User: What chemical problem does this site on the Solitalea (2Fe-2S)-binding protein pose for a nanobody?

Target sequence: MAEKWIRIDSIEWIKTDVAQNYSIGISIINGRKVCIVKTGEELHAVQNSCPHAGGNLSHGWMEENMLICPIHRHKYNLLTGRGAEQQGDCLKTYELKQTDEGVFIKFTRSFLNPFNWFK

Starting nanobody: QVQLQESGGGLVQAGGSLRLSCTVSGRTFGTSEMGWFRQAAGKGREFVAAMGSILGRTYHTDSVKGRFTISKDSAKNTMYLQMNSLKPEDTAVYYCAHINVFYTPYDVDGADNWGQGTQVTVSS

Structure prediction before any mutation:
Amino acid sequence: MAEKWIRIDSIEWIKTDVAQNYSIGISIINGRKVCIVKTGEELHAVQNSCPHAGGNLSHGWMEENMLICPIHRHKYNLLTGRGAEQQGDCLKTYELKQTDEGVFIKFTRSFLNPFNWFK
Amino acid sequence: QVQLQESGGGLVQAGGSLRLSCTVSGRTFGTSEMGWFRQAAGKGREFVAAMGSILGRTYHTDSVKGRFTISKDSAKNTMYLQMNSLKPEDTAVYYCAHINVFYTPYDVDGADNWGQGTQVTVSS
Repeated sequence: MAEKWIRIDSIEWIKTDVAQNYSIGISIINGRKVCIVKTGEELHAVQNSCPHAGGNLSHGWMEENMLICPIHRHKYNLLTGRGAEQQGDCLKTYELKQTDEGVFIKFTRSFLNPFNWFK
Repeated sequence: QVQLQESGGGLVQAGGSLRLSCTVSGRTFGTSEMGWFRQAAGKGREFVAAMGSILGRTYHTDSVKGRFTISKDSAKNTMYLQMNSLKPEDTAVYYCAHINVFYTPYDVDGADNWGQGTQVTVSS
């Protein structure tokens, strides 16, 4: 499998909650919308489309370490992507690295699964 | 690396208008977060306005809402600040700046590259 680090050139921060010390934004990387969450000094990246009903996760909010979809309030652990108890679903998460040259996101393609070639 | 050049400042009577320009080179204009800041004599730099590069949402400090409009022209690599209904308290050096992606656009501490500034003076 080919792995590739892509620099994040832009994040549009949509929501900042000073009291709970987080921000939620969106980026577009290789044509994909990626939801970016800043908690304290850490960045996290997840798929932007909610797995339940396709809601826009970057328009949601955080409760503790759970990202909440604004449509049906499904909850996802920001670190693991796992849905809350009884949901039975999960988010795709992306690995990030912060360097002196910028913030990078890791993408992986599977040559053995052609259905992943367009994601 | 982004290179920034402001222009369009000057002297104007209260109630008048000016349009500031920020010409940007380096990265493609639409992939970077940019904002307008200002510094009045004896004060620190403060946020004025910014435009997001993904959704195009605009942000303005409260004192300029309804009077200032931020826009961009990607073909010219230029960001604009249309300033209407100017008041003497708008007198300042105006700067455009690139904002590091880690920071929100209104955070002065996130600005990692500044233009040279352009003076705006509003007389009564």

Expert: Its strands and loops mix acidic side chains and exposed backbone with hydrophobic patches, so a binder must cover the greasy parts without stranding polar groups. Every structure and outcome here is computed, and none comes from an assay. Numbering runs sequentially along each chain, with no antibody scheme. Each round edits the parent, the best design so far.

User: Round one is Gly56Arg/Tyr59Phe/Thr104Ile. Binder Gly56 hydrogen-bonds to target Glu12, while Tyr59 bonds to the backbone of target Trp13 and Thr104 rests against that residue. Would you expect a destabilised complex?

Expert: Yes, it is likely much destabilised, with no reliable pose. Lost hydroxyls or crowding at position 56 could be responsible.

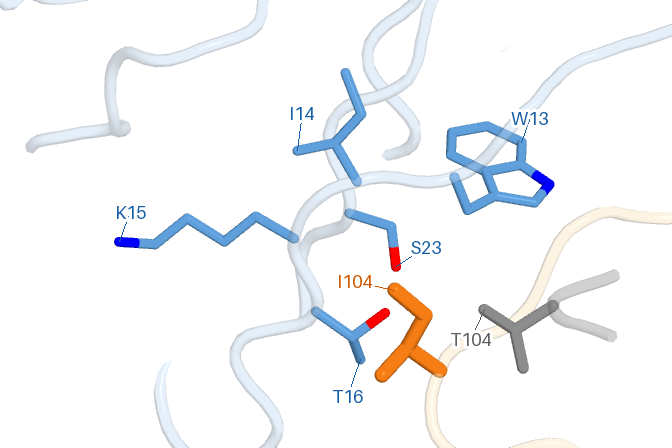
Thr104Ile overlaid on the parent's pose near target Trp13 and Thr16, with the old side chain gray, the new one orange and target residues blue. Throughout, dashed lines are the polar contacts of just the one model drawn; the text follows the consensus of the predictions, so the two can differ.

User: Next is Glu33Tyr/Ser53Lys/Ile54Phe. Binder Glu33 and Ser53 hydrogen-bond to target Ser10, and Ile54 lies against target Glu12, Ile26, Ser27 and Ile28. Does binding go down?

Expert: Yes, predicted binding drops sharply, and no dependable pose emerges. All three replacements are larger and may not fit.

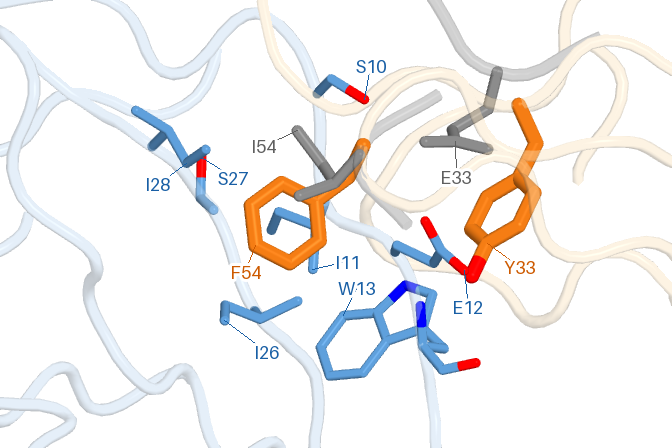
Ile54Phe and Glu33Tyr overlaid on the parent's pose near target Ser10, Glu12 and Ile26.

User: Ser53Lys/Gly56Glu/Tyr106Trp changes hydrogen-bond partners of target Ser10, Glu12 and Thr16, respectively. A better or worse binder?

Expert: A worse one, by prediction, and its placement is uncertain. An acid beside target Glu12 may be repelled, though no edit is tested alone.

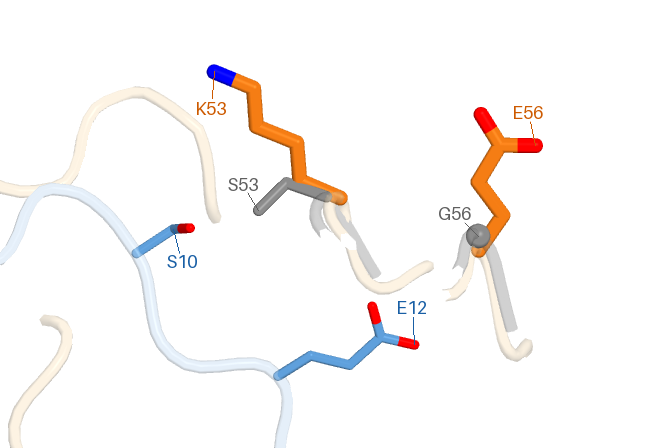
Ser53Lys and Gly56Glu with target Ser10 and Glu12.

User: Binder Arg27 sits near the like-charged target Arg7, Leu55 covers target Glu12, Ile14 and Ile26, and Phe102 meets target Lys38, Glu41 and Leu43. How would Arg27Asp/Leu55His/Phe102Leu change engagement?

Expert: Modelled engagement weakens greatly, leaving no trustworthy pose. Any relief of repulsion may be outweighed by putting polar histidine against the target's isoleucines.

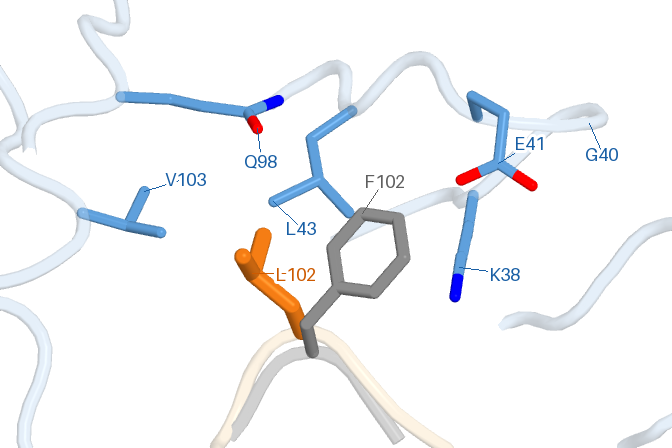
Phe102Leu with target Lys38, Glu41, Leu43 and Val103.

User: Arg27His/Leu55Ala/Tyr103Leu alters the first two of those positions again, plus binder Tyr103, which has a backbone hydrogen bond with target Trp13. Is it an upgrade?

Expert: No, a large predicted downgrade, without a settled pose. Alanine probably leaves bare the patch that binder Leu55 covers.

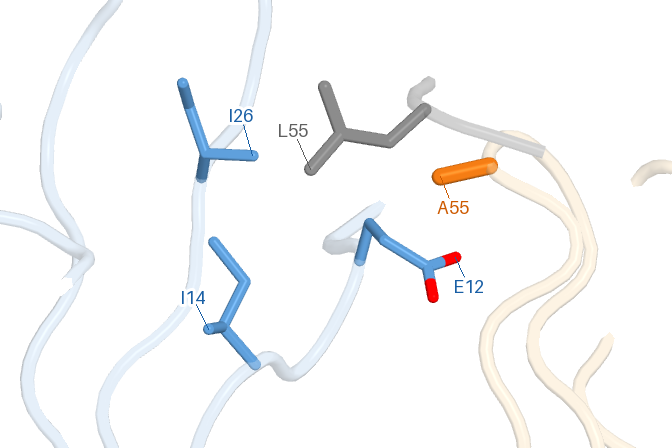
Leu55Ala with target Glu12, Ile14 and Ile26.

User: Verdict on Leu55Phe/Gly56Asp/Tyr59Asp? Binder Leu55 and Gly56 hold target Glu12 through backbone hydrogen bonds, and Tyr59 reaches target Trp13.

Expert: Strongly detrimental in the prediction, with no credible pose. New acids near target Glu12 are plausible culprits, as is the ring's shape. The starting design remains the parent.

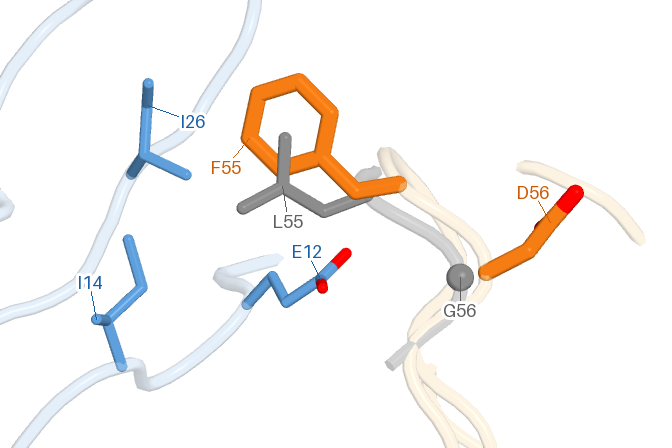
Leu55Phe and Gly56Asp with target Glu12, Ile14 and Ile26.

User: In Phe29Asn/Ser32Ala/Phe102Leu, binder Phe29 has no lasting contact, Ser32 grazes target Asp9 and Ser10, and Phe102 lies against target Lys38, Glu41 and Leu43. Is the complex destabilised?

Expert: No, it is likely stabilised, and this becomes the parent. Binder Asn29 hydrogen-bonds to target Asp9, while Ala32 makes no regular contact. Leu102 keeps the backbone bond to target Lys38 and nestles against target Leu43 and Val103. A new polar partner and a snugger aliphatic fit could both help. Phe102Leu also appears in round four, so that loss probably comes from its companions.

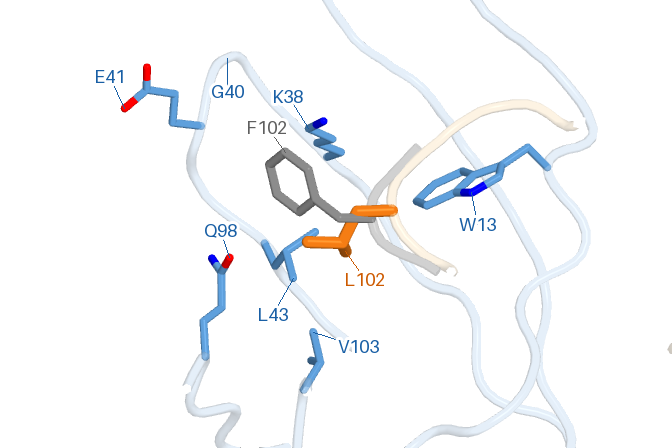
Phe102Leu with target Trp13, Lys38, Leu43 and Val103.

User: Asn29Ser/Leu102Phe changes those new contacts with target Asp9, Leu43 and Val103. Does binding fall?

Expert: Yes, it is predicted to fall. Binder Ser29 only brushes target Asp9, perhaps being too short to bond. Phe102 spreads across target Lys38, Glu41, Leu43 and Gln98, but leaves Val103. Touching more residues does not ensure a better design.

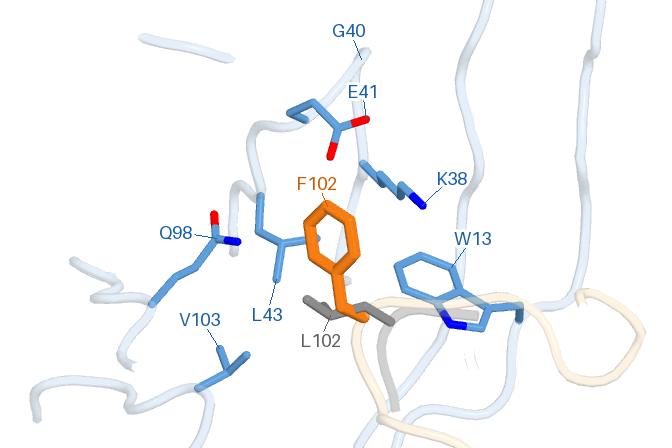
Leu102Phe with target Lys38, Glu41, Leu43 and Gln98.

User: Does Tyr59Ile/Leu102Val make a better or worse binder? Binder Tyr59 now just skims target Glu12 and Trp13, while Leu102 holds target Lys38, Leu43 and Val103.

Expert: The prediction is a worse binder, in a shifted pose. Binder Ile59 hardly reaches target Trp13. Val102 contacts target Ser10 and Val103 but loses Lys38 and Leu43, suggesting valine is too short for leucine's place.

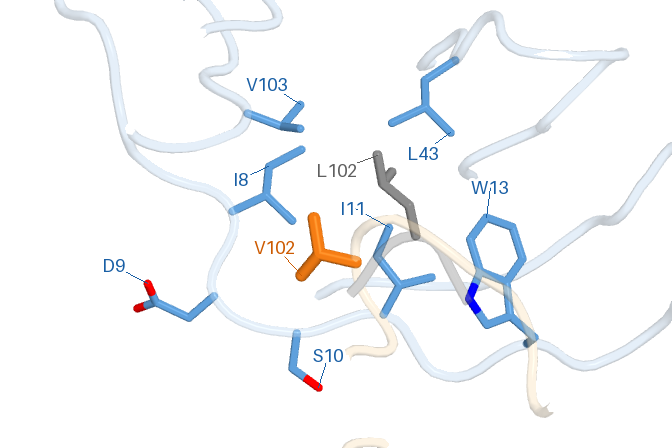
Leu102Val with target Ser10, Leu43 and Val103.

User: What about engagement after Ser53Leu/Leu102Met/Tyr106Ser? Binder Ser53 bonds to target Ser10, Leu102 sits against target Leu43 and Val103, and Tyr106 grazes target Thr16.

Expert: It is expected to weaken. Binder Met102 keeps leucine's contacts and adds target Gln98, but Leu53 loses the hydrogen bond and Ser106 falls out of contact. Binder Asn29 and Val101 also stop pressing on target Asp9, so the cost may lie outside position 102.

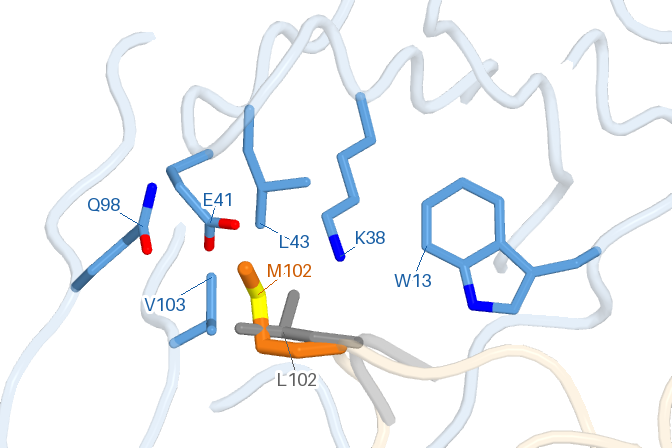
Leu102Met with target Leu43, Gln98 and Val103.

User: Is Gly52Ala/Ser53Gln/Leu55Ala an upgrade? Binder Gly52 lightly touches target Glu12, Ser53 bonds to target Ser10, and Leu55 covers target Ile14 and Ile26.

Expert: No, a steep computed downgrade, with no convincing pose. The edits may crowd CDR2 at one end while stripping hydrophobic contact from the other.

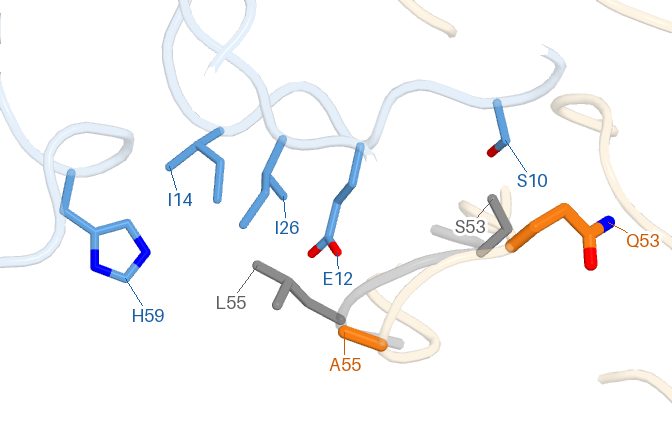
Leu55Ala and Ser53Gln with target Ser10, Glu12, Ile14 and Ile26.

User: And the verdict on Ser53Phe/Ile54Met/Tyr59Trp? The old residues respectively bond to target Ser10, lie along target Ile26 to Ile28, and skim target Trp13.

Expert: Predicted to be very detrimental, and the binder finds no firm placement. Bulk at position 53 is again a suspect, along with losing isoleucine's branched shape.

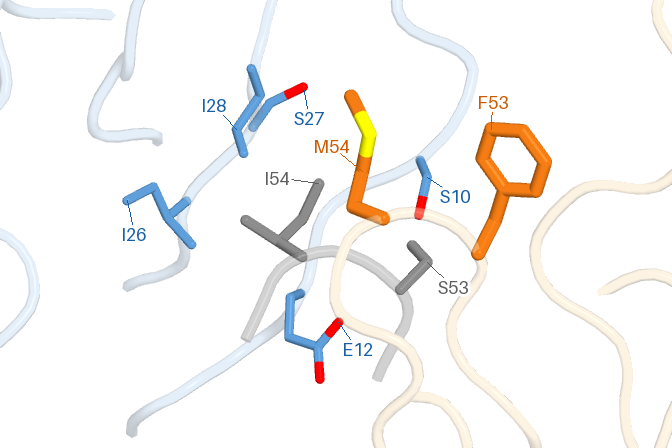
Ile54Met and Ser53Phe with target Ser10, Glu12, Ile26 and Ile28.

User: Would Glu33Ser/Val101Leu/Tyr103Ser destabilise the complex? Binder Glu33 bonds to target Ser10, Val101 lies over target Asp9, Ser10 and Ile11, and Tyr103 grazes target Trp13.

Expert: No, it is likely much more stable, and becomes the parent. Binder Leu101 reaches target Val103 as well as Ser10 and Ile11, keeping its backbone bond to Trp13. Both new serines make little or no contact. Binder Ser53 releases target Ser10, while Thr31 pairs backbone to backbone with target Asp9, and Asn29 moves to target Asp100 and Glu101. Trimming two large side chains, one acidic, may let the loops settle as leucine fills more space, but the credit is shared.

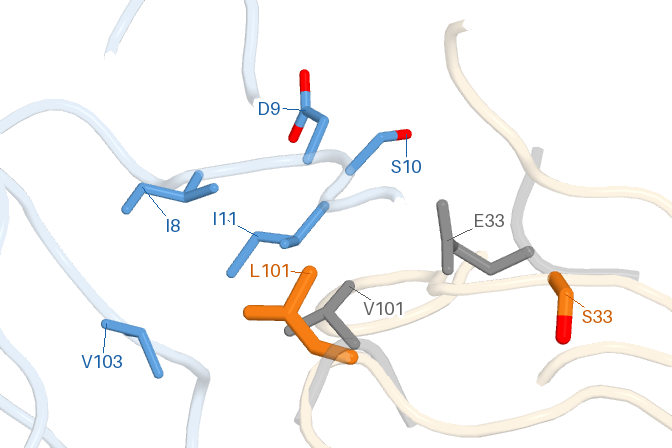
Val101Leu and Glu33Ser with target Asp9, Ser10, Ile11 and Val103.

User: In Ala32Pro/Ser53Thr/Ser103Gly, binder Ala32 brushes target Ile11 to Trp13, Ser53 now has a backbone bond with target Glu12, and Ser103 skims target Trp13. Does binding decrease?

Expert: Yes, steeply, in the model. Binder Thr53 keeps its bond and adds one to target Ser10, Pro32 grazes target Asp9, and Gly103 loses touch. However, binder Thr31 loses backbone pairing with target Ile11, and Asn29 leaves target Asp100 and Glu101. Proline may distort CDR1.

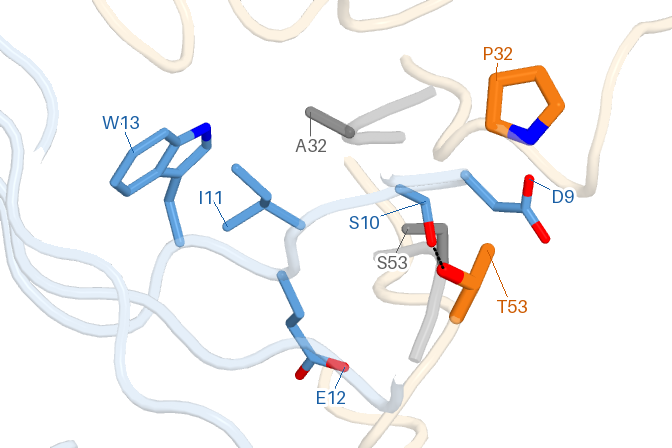
Ser53Thr and Ala32Pro with target Asp9, Ser10, Ile11 and Glu12.

User: Better or worse with Ser53Trp/Ile54Asn/Leu55His? All three old residues make backbone bonds with target Glu12, and Ile54 and Leu55 also cover target Ile26.

Expert: A far worse predicted binder, lacking a reliable pose. Polar side chains probably suit that hydrophobic patch poorly, and tryptophan may crowd the loop.

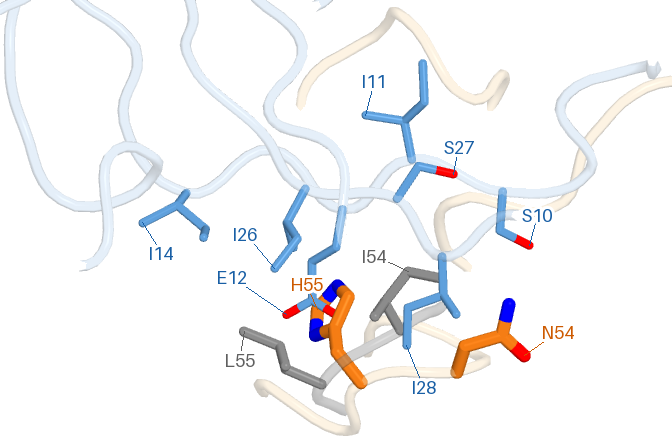
Ile54Asn and Leu55His overlaid on the parent's pose near target Glu12, Ile14, Ile26 and Ile28.

User: Binder Arg57 has a backbone bond with target Glu12 and leans on it and Ile14, while Pro105 has no lasting contact. How does Arg57Thr/Pro105Trp affect engagement?

Expert: Computed engagement strengthens, making this the parent. Binder Thr57 keeps the backbone bond and adds a side-chain hydrogen bond to target Glu12, though Asn29 loses its bond to target Asp100. A short hydroxyl may suit the carboxylate better than flexible arginine does. Binder Trp105 only brushes target Trp13, so its contribution is unclear.

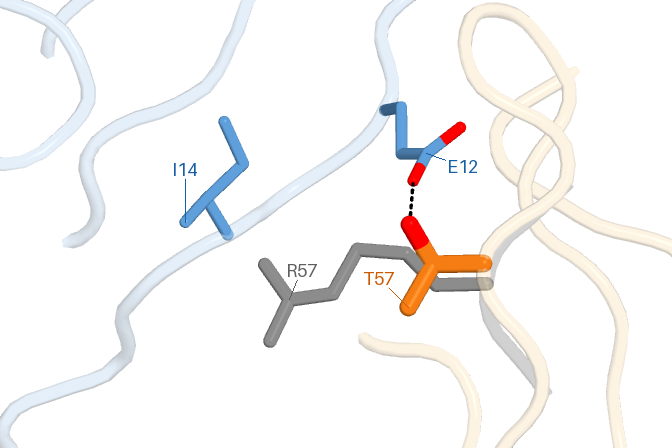
Arg57Thr with target Glu12 and Ile14.

User: Is Gly30Lys/Tyr106Thr an upgrade? Binder Gly30 skims target Ile8 and Asp9, and Tyr106 skims target Thr16 and Val18.

Expert: No, a major predicted downgrade. Binder Lys30 merely grazes target Asp9, Thr106 loses contact, and Ser53 loses its backbone bond with target Glu12. The contacts do not fully explain so large a drop; the old residues may support the loop shapes.

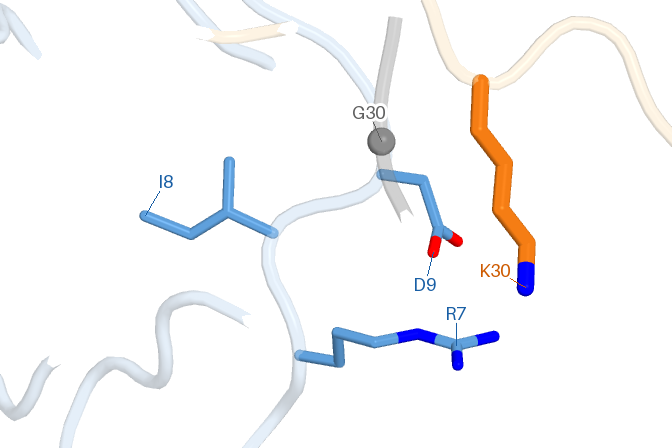
Gly30Lys with target Arg7, Ile8 and Asp9.

User: Verdict on Gly52Arg/Ser53Lys? Binder Gly52 lightly touches target Glu12, and Ser53 has a backbone bond with it.

Expert: Heavily detrimental, as predicted, so the parent stands. Binder Lys53 forms a salt bridge with target Asp9, and Arg52 lies against target Glu12 and bonds to the Trp13 backbone. Yet binder Gly56 and Thr57 lose their backbone bonds to target Glu12. The long side chains seem to disrupt a grip worth more than the charge pairing.

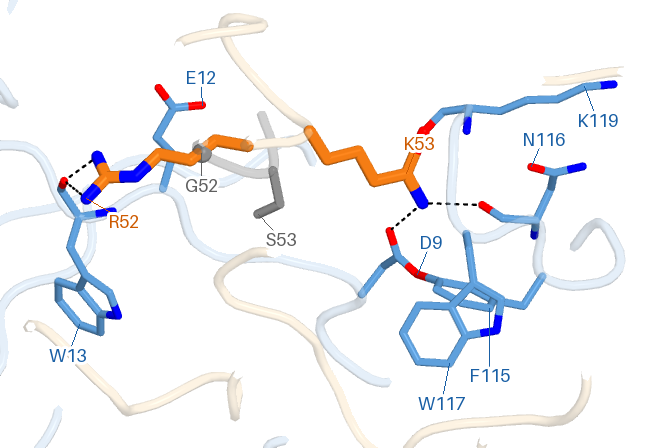
Ser53Lys and Gly52Arg with target Asp9, Glu12 and Trp13.

User: Which design comes out best overall?

Expert: The one from round sixteen, carrying Phe29Asn/Ser32Ala/Glu33Ser/Arg57Thr/Val101Leu/Phe102Leu/Tyr103Ser/Pro105Trp. It is predicted to bind far better than the start, with a confidently modelled interface.

Final sequence: QVQLQESGGGLVQAGGSLRLSCTVSGRTNGTASMGWFRQAAGKGREFVAAMGSILGTTYHTDSVKGRFTISKDSAKNTMYLQMNSLKPEDTAVYYCAHINLLSTWYDVDGADNWGQGTQVTVSS

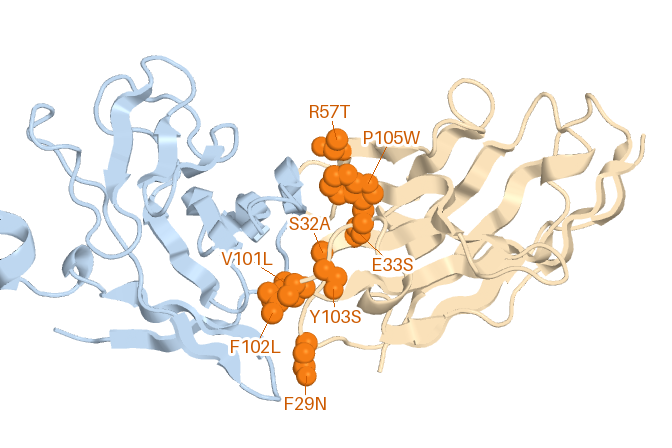
The whole final complex, with the target pale blue, the binder pale orange and side chains that differ from the start as orange spheres.

User: So what does this target want from a binder?

Expert: The predictions favor a compact CDR2 whose backbone, from binder Ser53 to Thr57, grips target Glu12. That goes with glycine at 52 and 56, serine at 53, a short hydroxyl at 57, and aliphatic Ile54 and Leu55 over the patch around target Ile26.

In CDR3, they favor leucine at binder 101 and 102, covering target Ile8, Ile11, Leu43 and Val103, with backbone bonds to target Trp13 and Lys38. Binder Thr104 adds a hydrogen bond to target Thr16. In CDR1, binder Asn29 supplies a polar partner, finally for target Arg7, and Thr31 pairs with the backbone of target Asp9 and Ile11. Small residues suit binder 32, 33 and 103.

They disfavor bulk at binder 52 and 53, polar replacements at 54 and 55, charge at 56, and probably proline at 32, along with any new contact that costs the backbone grip. Since the edits come in groups, each single-position preference remains an inference.